# Fitting a nanobody to a STAS domain

How can a binder grip a surface that mixes greasy side chains with polar and charged ones? Covering hydrocarbon is favorable, but a polar group stripped of water needs a new partner. A largely helical site on a STAS domain-containing protein from Crossiella poses this problem for a nanobody.

Target: MNSATPQDHTPTAAGAAPMTVTVVSHPEGVVLTLVGEVDMLTTPDLRKTLKEVLSTEPPVIVLDLTEVDFFGSSGLAALAETHQQAGRTDLRVVTTSAAVLRPLHVTALDRLIGVFPTVTAALEAPV

Starting binder: QVQLQESGGGLVQAGGSLRLSCAASGTSFWFTVMGWYRQAPGKERELVAGIFDEVQPVYADSVKSRFTISRDNAKNTVYLQMNSLKPEDTAVYYCAALDFNPGGTAYWGQGTQVTVSS

The predicted pose of the binder on its target:
């Protein structure tokens, strides 16, 4: 299933950093690729997209954060919510950046959600 | 100078209940991420239950349906109700308030021992 829903993000008067989400279907699961910053202003679009993808009940969702420059508490909340609602879907995160890894480690969300260095590794890991 | 004070730990028989409290002092701010963590001897610290601002609480699978996290904003206090306790719940329980904004930091309590005897 292909769902291409990159949102056209218009900057607000408050100067919110844009974020894009690209969705690509693979035989193993669905890959969401994020570029930009994940904060209170951009997270609503991410959460909506995650819910839409989760509703298709894929075996795996890979959230590729390789190009994410900032990942704050709202992003952590979105991961926690998706994990809680995942049912049989396995949520996985791709990142090598300290900016993303440290919040995941400090909250211990990395003990609940698999973290991988590449999309290939995340797609090939057993369910 | 935020300080977190846990209380309510102790020795309890398997099947029993305890309620942990975590009072925050030194600030009137709400933290977007607050939670309870535990560390058993020889193991890494793990998330037990977390309150993330805009979502329902998150629980570790091992404590789902037995533990309930709640927050009293008027008292700046977070609680962990622990029911149907098992020996594997034995650990030091830490309260945490986490602020990931630029310049922010994580605050941890000193921990309270929970010991569940069989």
């Amino acid at each position: 299933m292909n769902s291409a829903t990159p949102q056209d993000h218009t900057p607000t008067a408050a100067g919110a950093a844009p974020m894009t989400v690209t969705v690509v279907s693979h035989p193993e699961g669905v890959v969401l690729t994020l570029v930009g910053e994940v904060d209170m202003l951009t997270t609503p679009d991410l959460r909506k997209t995650l819910k839409e993808v989760l509703s298709t009940e894929p075996p795996v969702i890979v959230l590729d954060l390789t190009e994410v420059d900032f990942f704050g508490s709202s992003g952590l909340a979105a991961l926690a919510e998706t994990h809680q609602q995942a049912g049989r879907t396995d949520l996985r995160v791709v990142t090598t950046s300290a900016a993303v890894l440290r919040p995941l480690h400090v909250t211990a969300l990395d003990r609940l959600i698999g973290v991988f260095p590449t999309v290939t590794a995340a797609l090939e890991a057993p369910v | 100078q935020v300080q977190l004070q846990e209380s309510g730990g102790g020795l309890v028989q398997a099947g029993g209940s305890l309620r942990l409290s975590c009072a925050a002092s030194g600030t009137s701010f709400w933290f977007t991420v607050m939670g309870w963590y535990r560390q058993a001897p020889g193991k890494e610290r793990e998330l037990v239950a977390g309150i993330f601002d805009e979502v329902q609480p998150v629980y570790a699978d091992s404590v789902k349906s037995r533990f309930t996290i709640s927050r009293d904003n008027a008292k700046n206090t977070v609680y962990l109700q622990m029911n149907s306790l098992k020996p594997e719940d034995t650990a030091v329980y830490y309260c945490a308030a986490l602020d990931f904004n630029p310049g922010g930091t994580a605050y941890w309590g000193q921990g309270t021992q929970v010991t569940v005897s069989s």

All structures and outcomes here are computed, and none has been tested experimentally. Numbering is sequential along each chain rather than by an antibody scheme. Each mutant is made from the running best and compared with it, beginning with the starting binder, which the model cannot place confidently.

## p.Phe100His and p.Ala106Ile

What do a more polar ring and a bulkier side chain do in CDR3?

Prediction: The mutant is less likely to bind, by the model. Neither version has a reliable pose, so contacts cannot explain the result or single out either swap.

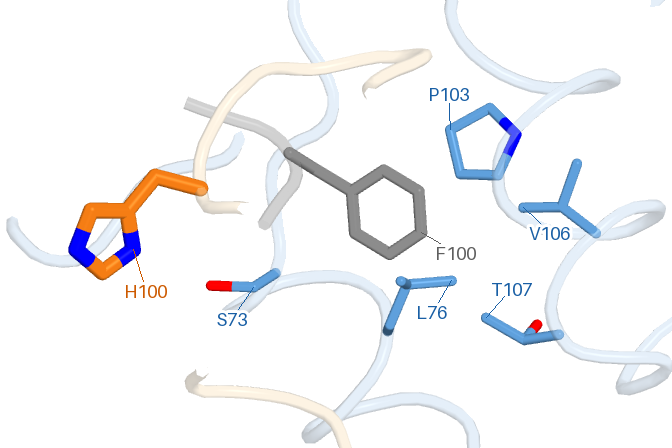
The p.Phe100His swap near target Leu76, Pro103 and Val106, with the old side chain gray, the new one orange and target residues blue. The close-ups each come from a single predicted structure, whose polar contacts are dashed; the discussion ignores those that don't recur across predictions.

## p.Val55Thr

Does it matter if a CDR2 methyl becomes a hydroxyl?

Prediction: Predicted affinity is about the same. Threonine keeps valine's branched shape, and the pose remains uncertain. The starting binder stays.

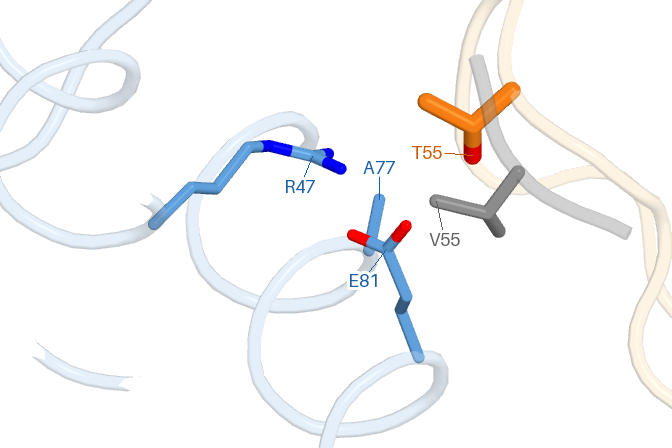
The p.Val55Thr swap with target Arg47, Ala77 and Glu81.

## p.Tyr59Leu

Can leucine replace this CDR2 aromatic?

Prediction: Predicted affinity decreases. Both ring and hydroxyl are removed, but without a trustworthy pose no particular contact can be blamed.

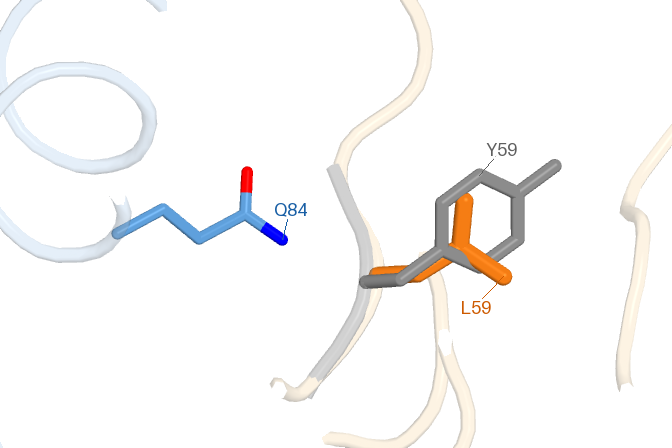
The p.Tyr59Leu swap with target Gln84, the old binder laid onto the new pose.

## p.Phe100Ile

What happens when the CDR3 ring gives way to a branched hydrocarbon?

Prediction: By the model, the mutant is more likely to bind, and it becomes the running best. A confident pose emerges, with Ile100 against target Gly72, Ser73, Leu76, Pro103 and Val106. This mostly nonpolar patch may accommodate a compact side chain better than a flat ring.

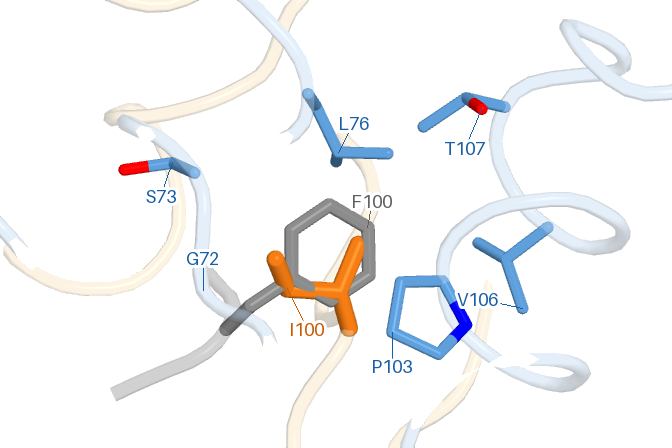
The p.Phe100Ile swap with target Gly72, Ser73, Leu76, Pro103 and Val106.

## p.Gly104Pro

How does CDR3 respond to a stiffer backbone?

Prediction: Predicted affinity decreases, and the swap is dropped. The Gly104 backbone hydrogen-bonds to target Arg102, whereas the mutant has no dependable pose. Proline may restrict the loop awkwardly in this sequence context.

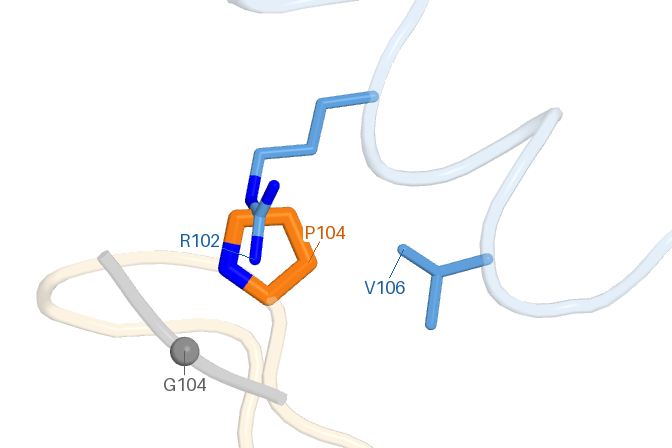
The p.Gly104Pro swap with target Arg102 and Val106, the mutant laid onto the earlier design's pose.

## p.Leu98Phe

What does an aromatic ring do near the base of CDR3?

Prediction: Predicted affinity increases, so Phe98 is carried forward. Like leucine, it rests on target Val106 and Thr107, perhaps covering them more fully. Binder Val55 also reaches target Ala77. The gain comes although binder Asp53 loses its salt bridge to target Arg47 and Ile100 leaves target Pro103.

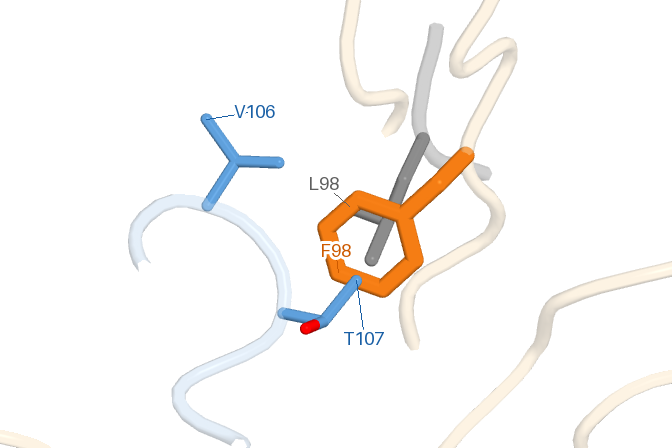
The p.Leu98Phe swap with target Val106 and Thr107.

## p.Gly104Pro with Phe98 present

How does this proline fare in the current binder?

Prediction: The mutant is more likely to bind, by the model, and is the new running best. Glycine now only grazes target Arg102, while proline lies against Arg102, Pro103 and Val106. Binder Ile100 regains target Pro103, and Asn101 meets target Phe70. Only residue 98 distinguishes the two proline mutants, so Phe98 plausibly positions the loop where proline fits.

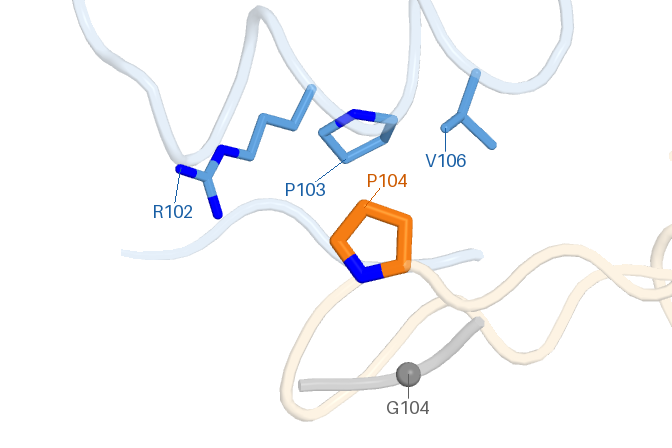
The p.Gly104Pro swap with target Arg102, Pro103 and Val106.

## p.Tyr59Asn and p.Pro104Arg

What follows from an amide in CDR2 and a positive charge in CDR3?

Prediction: Predicted affinity decreases sharply. Asn59, like tyrosine, only brushes target Gln84 and Leu112. Arg104 keeps target Pro103 but loses Arg102 and Val106. Binder Val55 leaves target Ala77 and Glu81, and Val58 leaves target Leu112. Repulsion from target Arg102 could contribute, but the swaps cannot be separated.

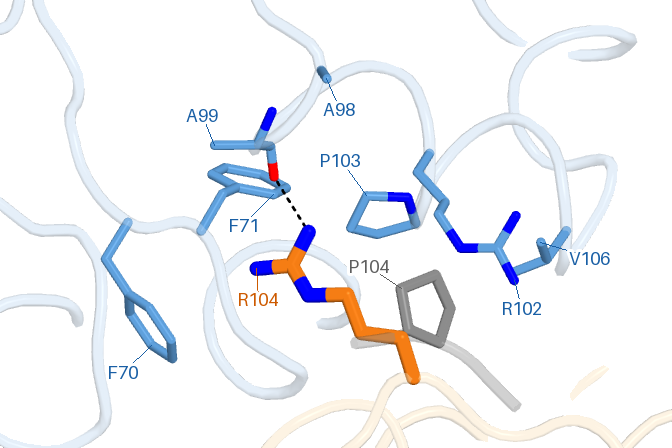
The p.Pro104Arg swap with target Phe70, Arg102, Pro103 and Val106.

## p.Val33Ser

What does a small hydroxyl side chain do in CDR1?

Prediction: By the model, the mutant is much less likely to bind. Valine lightly touches target Ser73 and Thr107; serine makes no lasting contact, and binder Val58 loses target Leu112. Serine may be too short to fill the space or reach a partner.

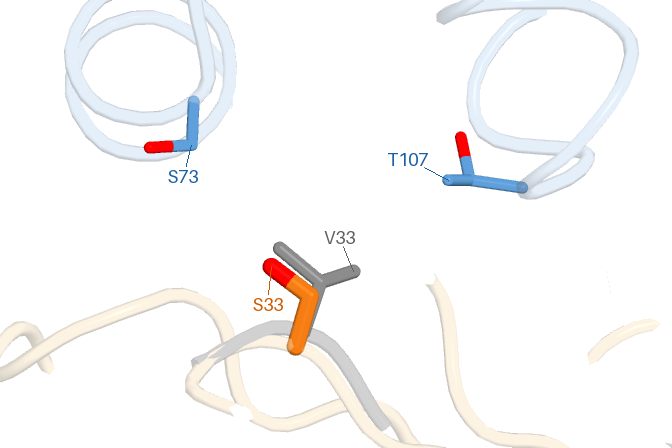
The p.Val33Ser swap with target Ser73 and Thr107.

## p.Tyr59Phe

Does this tyrosine's hydroxyl matter?

Prediction: Predicted affinity hardly changes, and Tyr59 stays. Phenylalanine still skims target Leu112 but loses the faint contact with Gln84, suggesting that the hydroxyl contributes little.

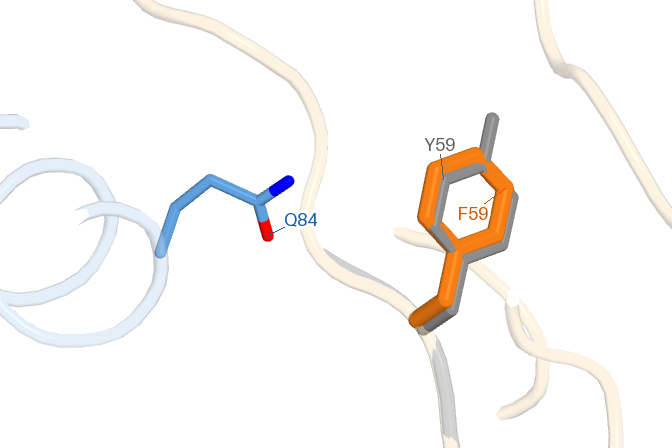
The p.Tyr59Phe swap with target Gln84.

## p.Thr32Ile

What if this CDR1 residue becomes purely hydrophobic?

Prediction: Predicted affinity decreases. Both residues make only marginal contact with target Ser73, and binder Val58 slips off target Leu112. Isoleucine may be a poorer neighbor for a hydroxyl, though the contacts say little.

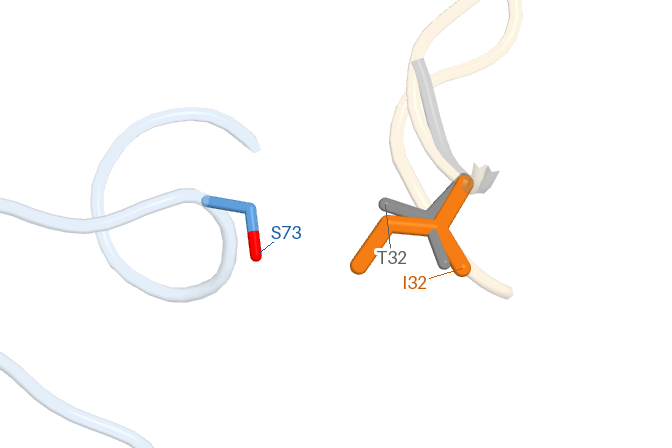
The p.Thr32Ile swap with target Ser73.

## p.Asn101Asp

What changes when a CDR3 amide becomes a carboxylate?

Prediction: The mutant is about as likely to bind, by the model, so Asn101 remains. Asparagine leans on target Phe70; aspartate instead touches Gly72 and hydrogen-bonds to the Ser73 side chain and backbone. The cost of shedding water, plus Ile100 losing target Pro103, may cancel the new bonds.

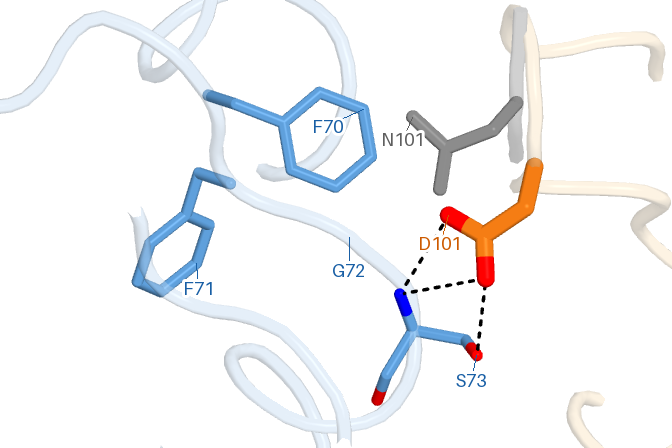
The p.Asn101Asp swap with target Phe70, Phe71, Gly72 and Ser73.

## p.Val33Asn

How does an amide fare at this CDR1 position?

Prediction: Predicted affinity decreases. Asn33 replaces valine's light contacts with a hydrogen bond to target Ser73, and binder Asn101 bonds to that serine's backbone. However, the binder's Pro57 backbone loses its bond to target Gln84, and Ile100 leaves target Gly72. These losses may outweigh the gains.

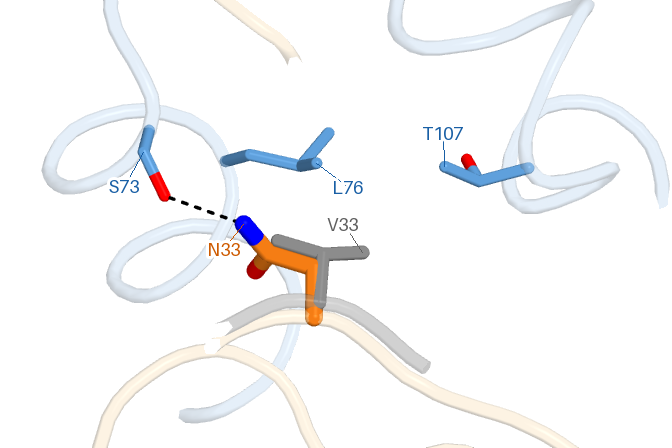
The p.Val33Asn swap with target Ser73, Leu76 and Thr107.

## p.Val33Gln and p.Phe98Leu

What does a longer CDR1 amide do alongside a return to leucine in CDR3?

Prediction: The mutant is far less likely to bind, by the model. Val33 and Phe98 both border target Thr107, and replacing them leaves no reliable pose. Undoing Phe98 probably hurts, particularly with Pro104 present, but glutamine's share is unknown.

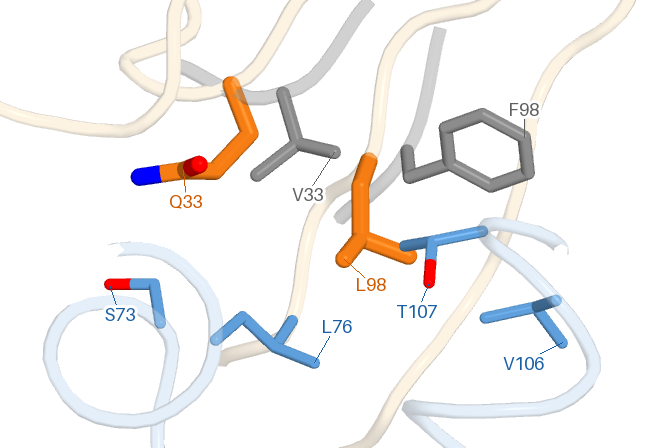
The p.Val33Gln and p.Phe98Leu swaps with target Ser73, Leu76, Val106 and Thr107.

## p.Val33Asp and p.Gln56Val

What happens when CDR1 gains a charge and CDR2 loses an amide?

Prediction: Predicted affinity increases, and both swaps enter the running best. Asp33 presses against target Ser73 and hydrogen-bonds to it, where valine barely reached; binder Thr32 bonds there too. Gln56 only grazed target Gln84, but Val56 covers Ala77, Ala80 and Glu81, as binder Val55 withdraws. Binder Val58 gains target Leu109, and the backbone bond to target Gln84 passes from Pro57 to Tyr59. Both swaps look chemically suited to their surroundings, but neither earns the credit alone.

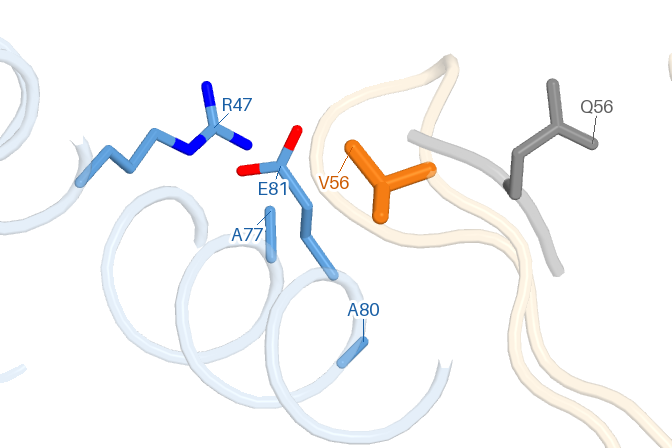
The p.Gln56Val swap with target Arg47, Ala77, Ala80 and Glu81.

## p.Phe52Tyr

What does an added hydroxyl do on this CDR2 ring?

Prediction: Predicted affinity decreases steeply. Phenylalanine nestles among target Leu76, Ala77, Ala80, Thr107 and Leu109. Tyrosine loses Leu109, and binder Ile100 loses target Gly72, although Pro104 picks up target Pro103. The hydroxyl probably crowds a greasy hollow that offers it no partner.

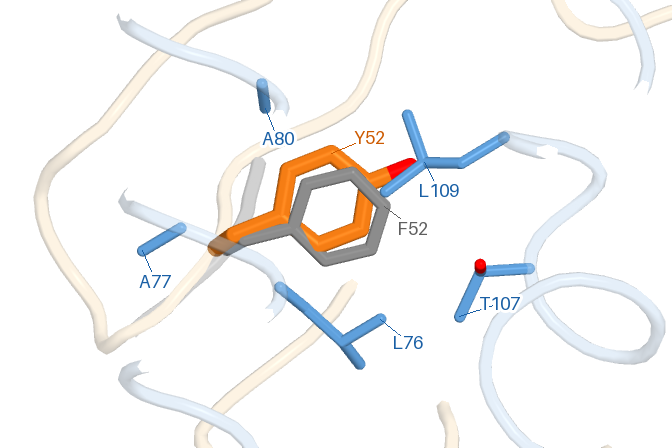
The p.Phe52Tyr swap with target Leu76, Ala77, Ala80, Thr107 and Leu109.

## p.Phe98Ile

Can isoleucine stand in for this CDR3 ring?

Prediction: By the model, the mutant is less likely to bind. Ile98 still meets target Val106 and Thr107, and binder Asp53 and Pro104 gain target Ser73 and Pro103, respectively. But Ile100 loses target Gly72 and Pro103, and Val56 loses target Ala80. The ring may help seat neighboring residues.

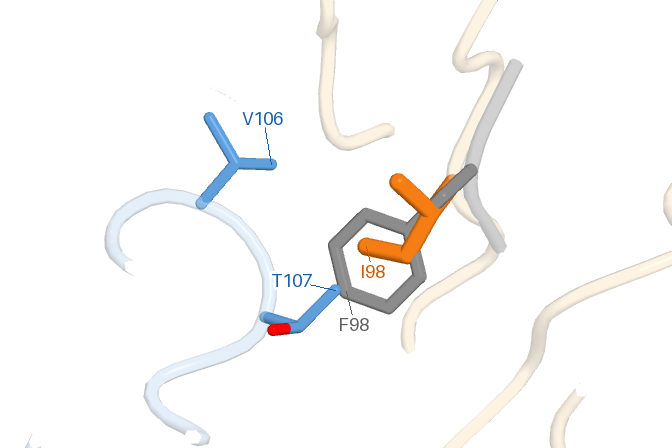
The p.Phe98Ile swap with target Val106 and Thr107.

## The overall best

The best design carries p.Val33Asp, p.Gln56Val, p.Leu98Phe, p.Phe100Ile and p.Gly104Pro. It has a confidently modelled interface and far higher predicted affinity than the start.

Sequence: QVQLQESGGGLVQAGGSLRLSCAASGTSFWFTDMGWYRQAPGKERELVAGIFDEVVPVYADSVKSRFTISRDNAKNTVYLQMNSLKPEDTAVYYCAAFDINPGPTAYWGQGTQVTVSS

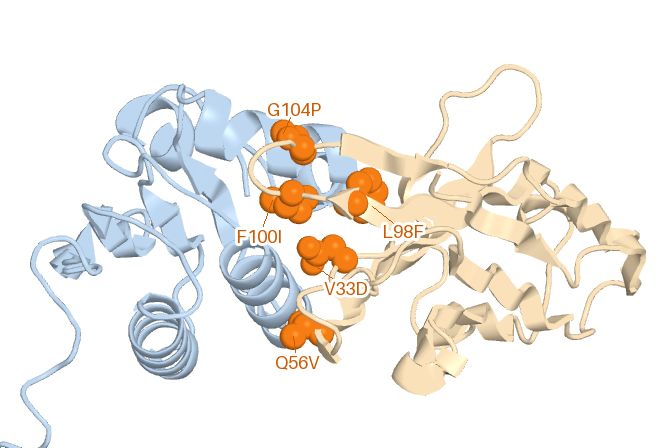
The whole final complex, with the target pale blue, the binder pale orange and side chains that differ from the start as orange spheres.

## What this target wants

The predictions favor hydrophobic side chains shaped to the target's helices. Binder Phe52 sits by target Leu76 and Leu109, Phe98 on target Val106 and Thr107, and compact Ile100 by target Gly72, Leu76 and Pro103. Pro104 helps once Phe98 is present. Val56 and Val58 cover the target surface around Ala80, while framework Leu47 meets target Ala108 and Leu112.

Polar groups have specific partners. Binder Thr32 and Asp33 bond to target Ser73, though Asp33 is tested only with Val56. Framework Tyr37 bonds to the target's Thr107 backbone, and the binder's Tyr59 backbone to target Gln84.

In the binder, the predictions disfavor tyrosine at 52, leucine or isoleucine at 98, serine or asparagine at 33, isoleucine at 32 and, in the starting context, leucine at 59. They also caution against adding hydrogen bonds at the expense of existing packing.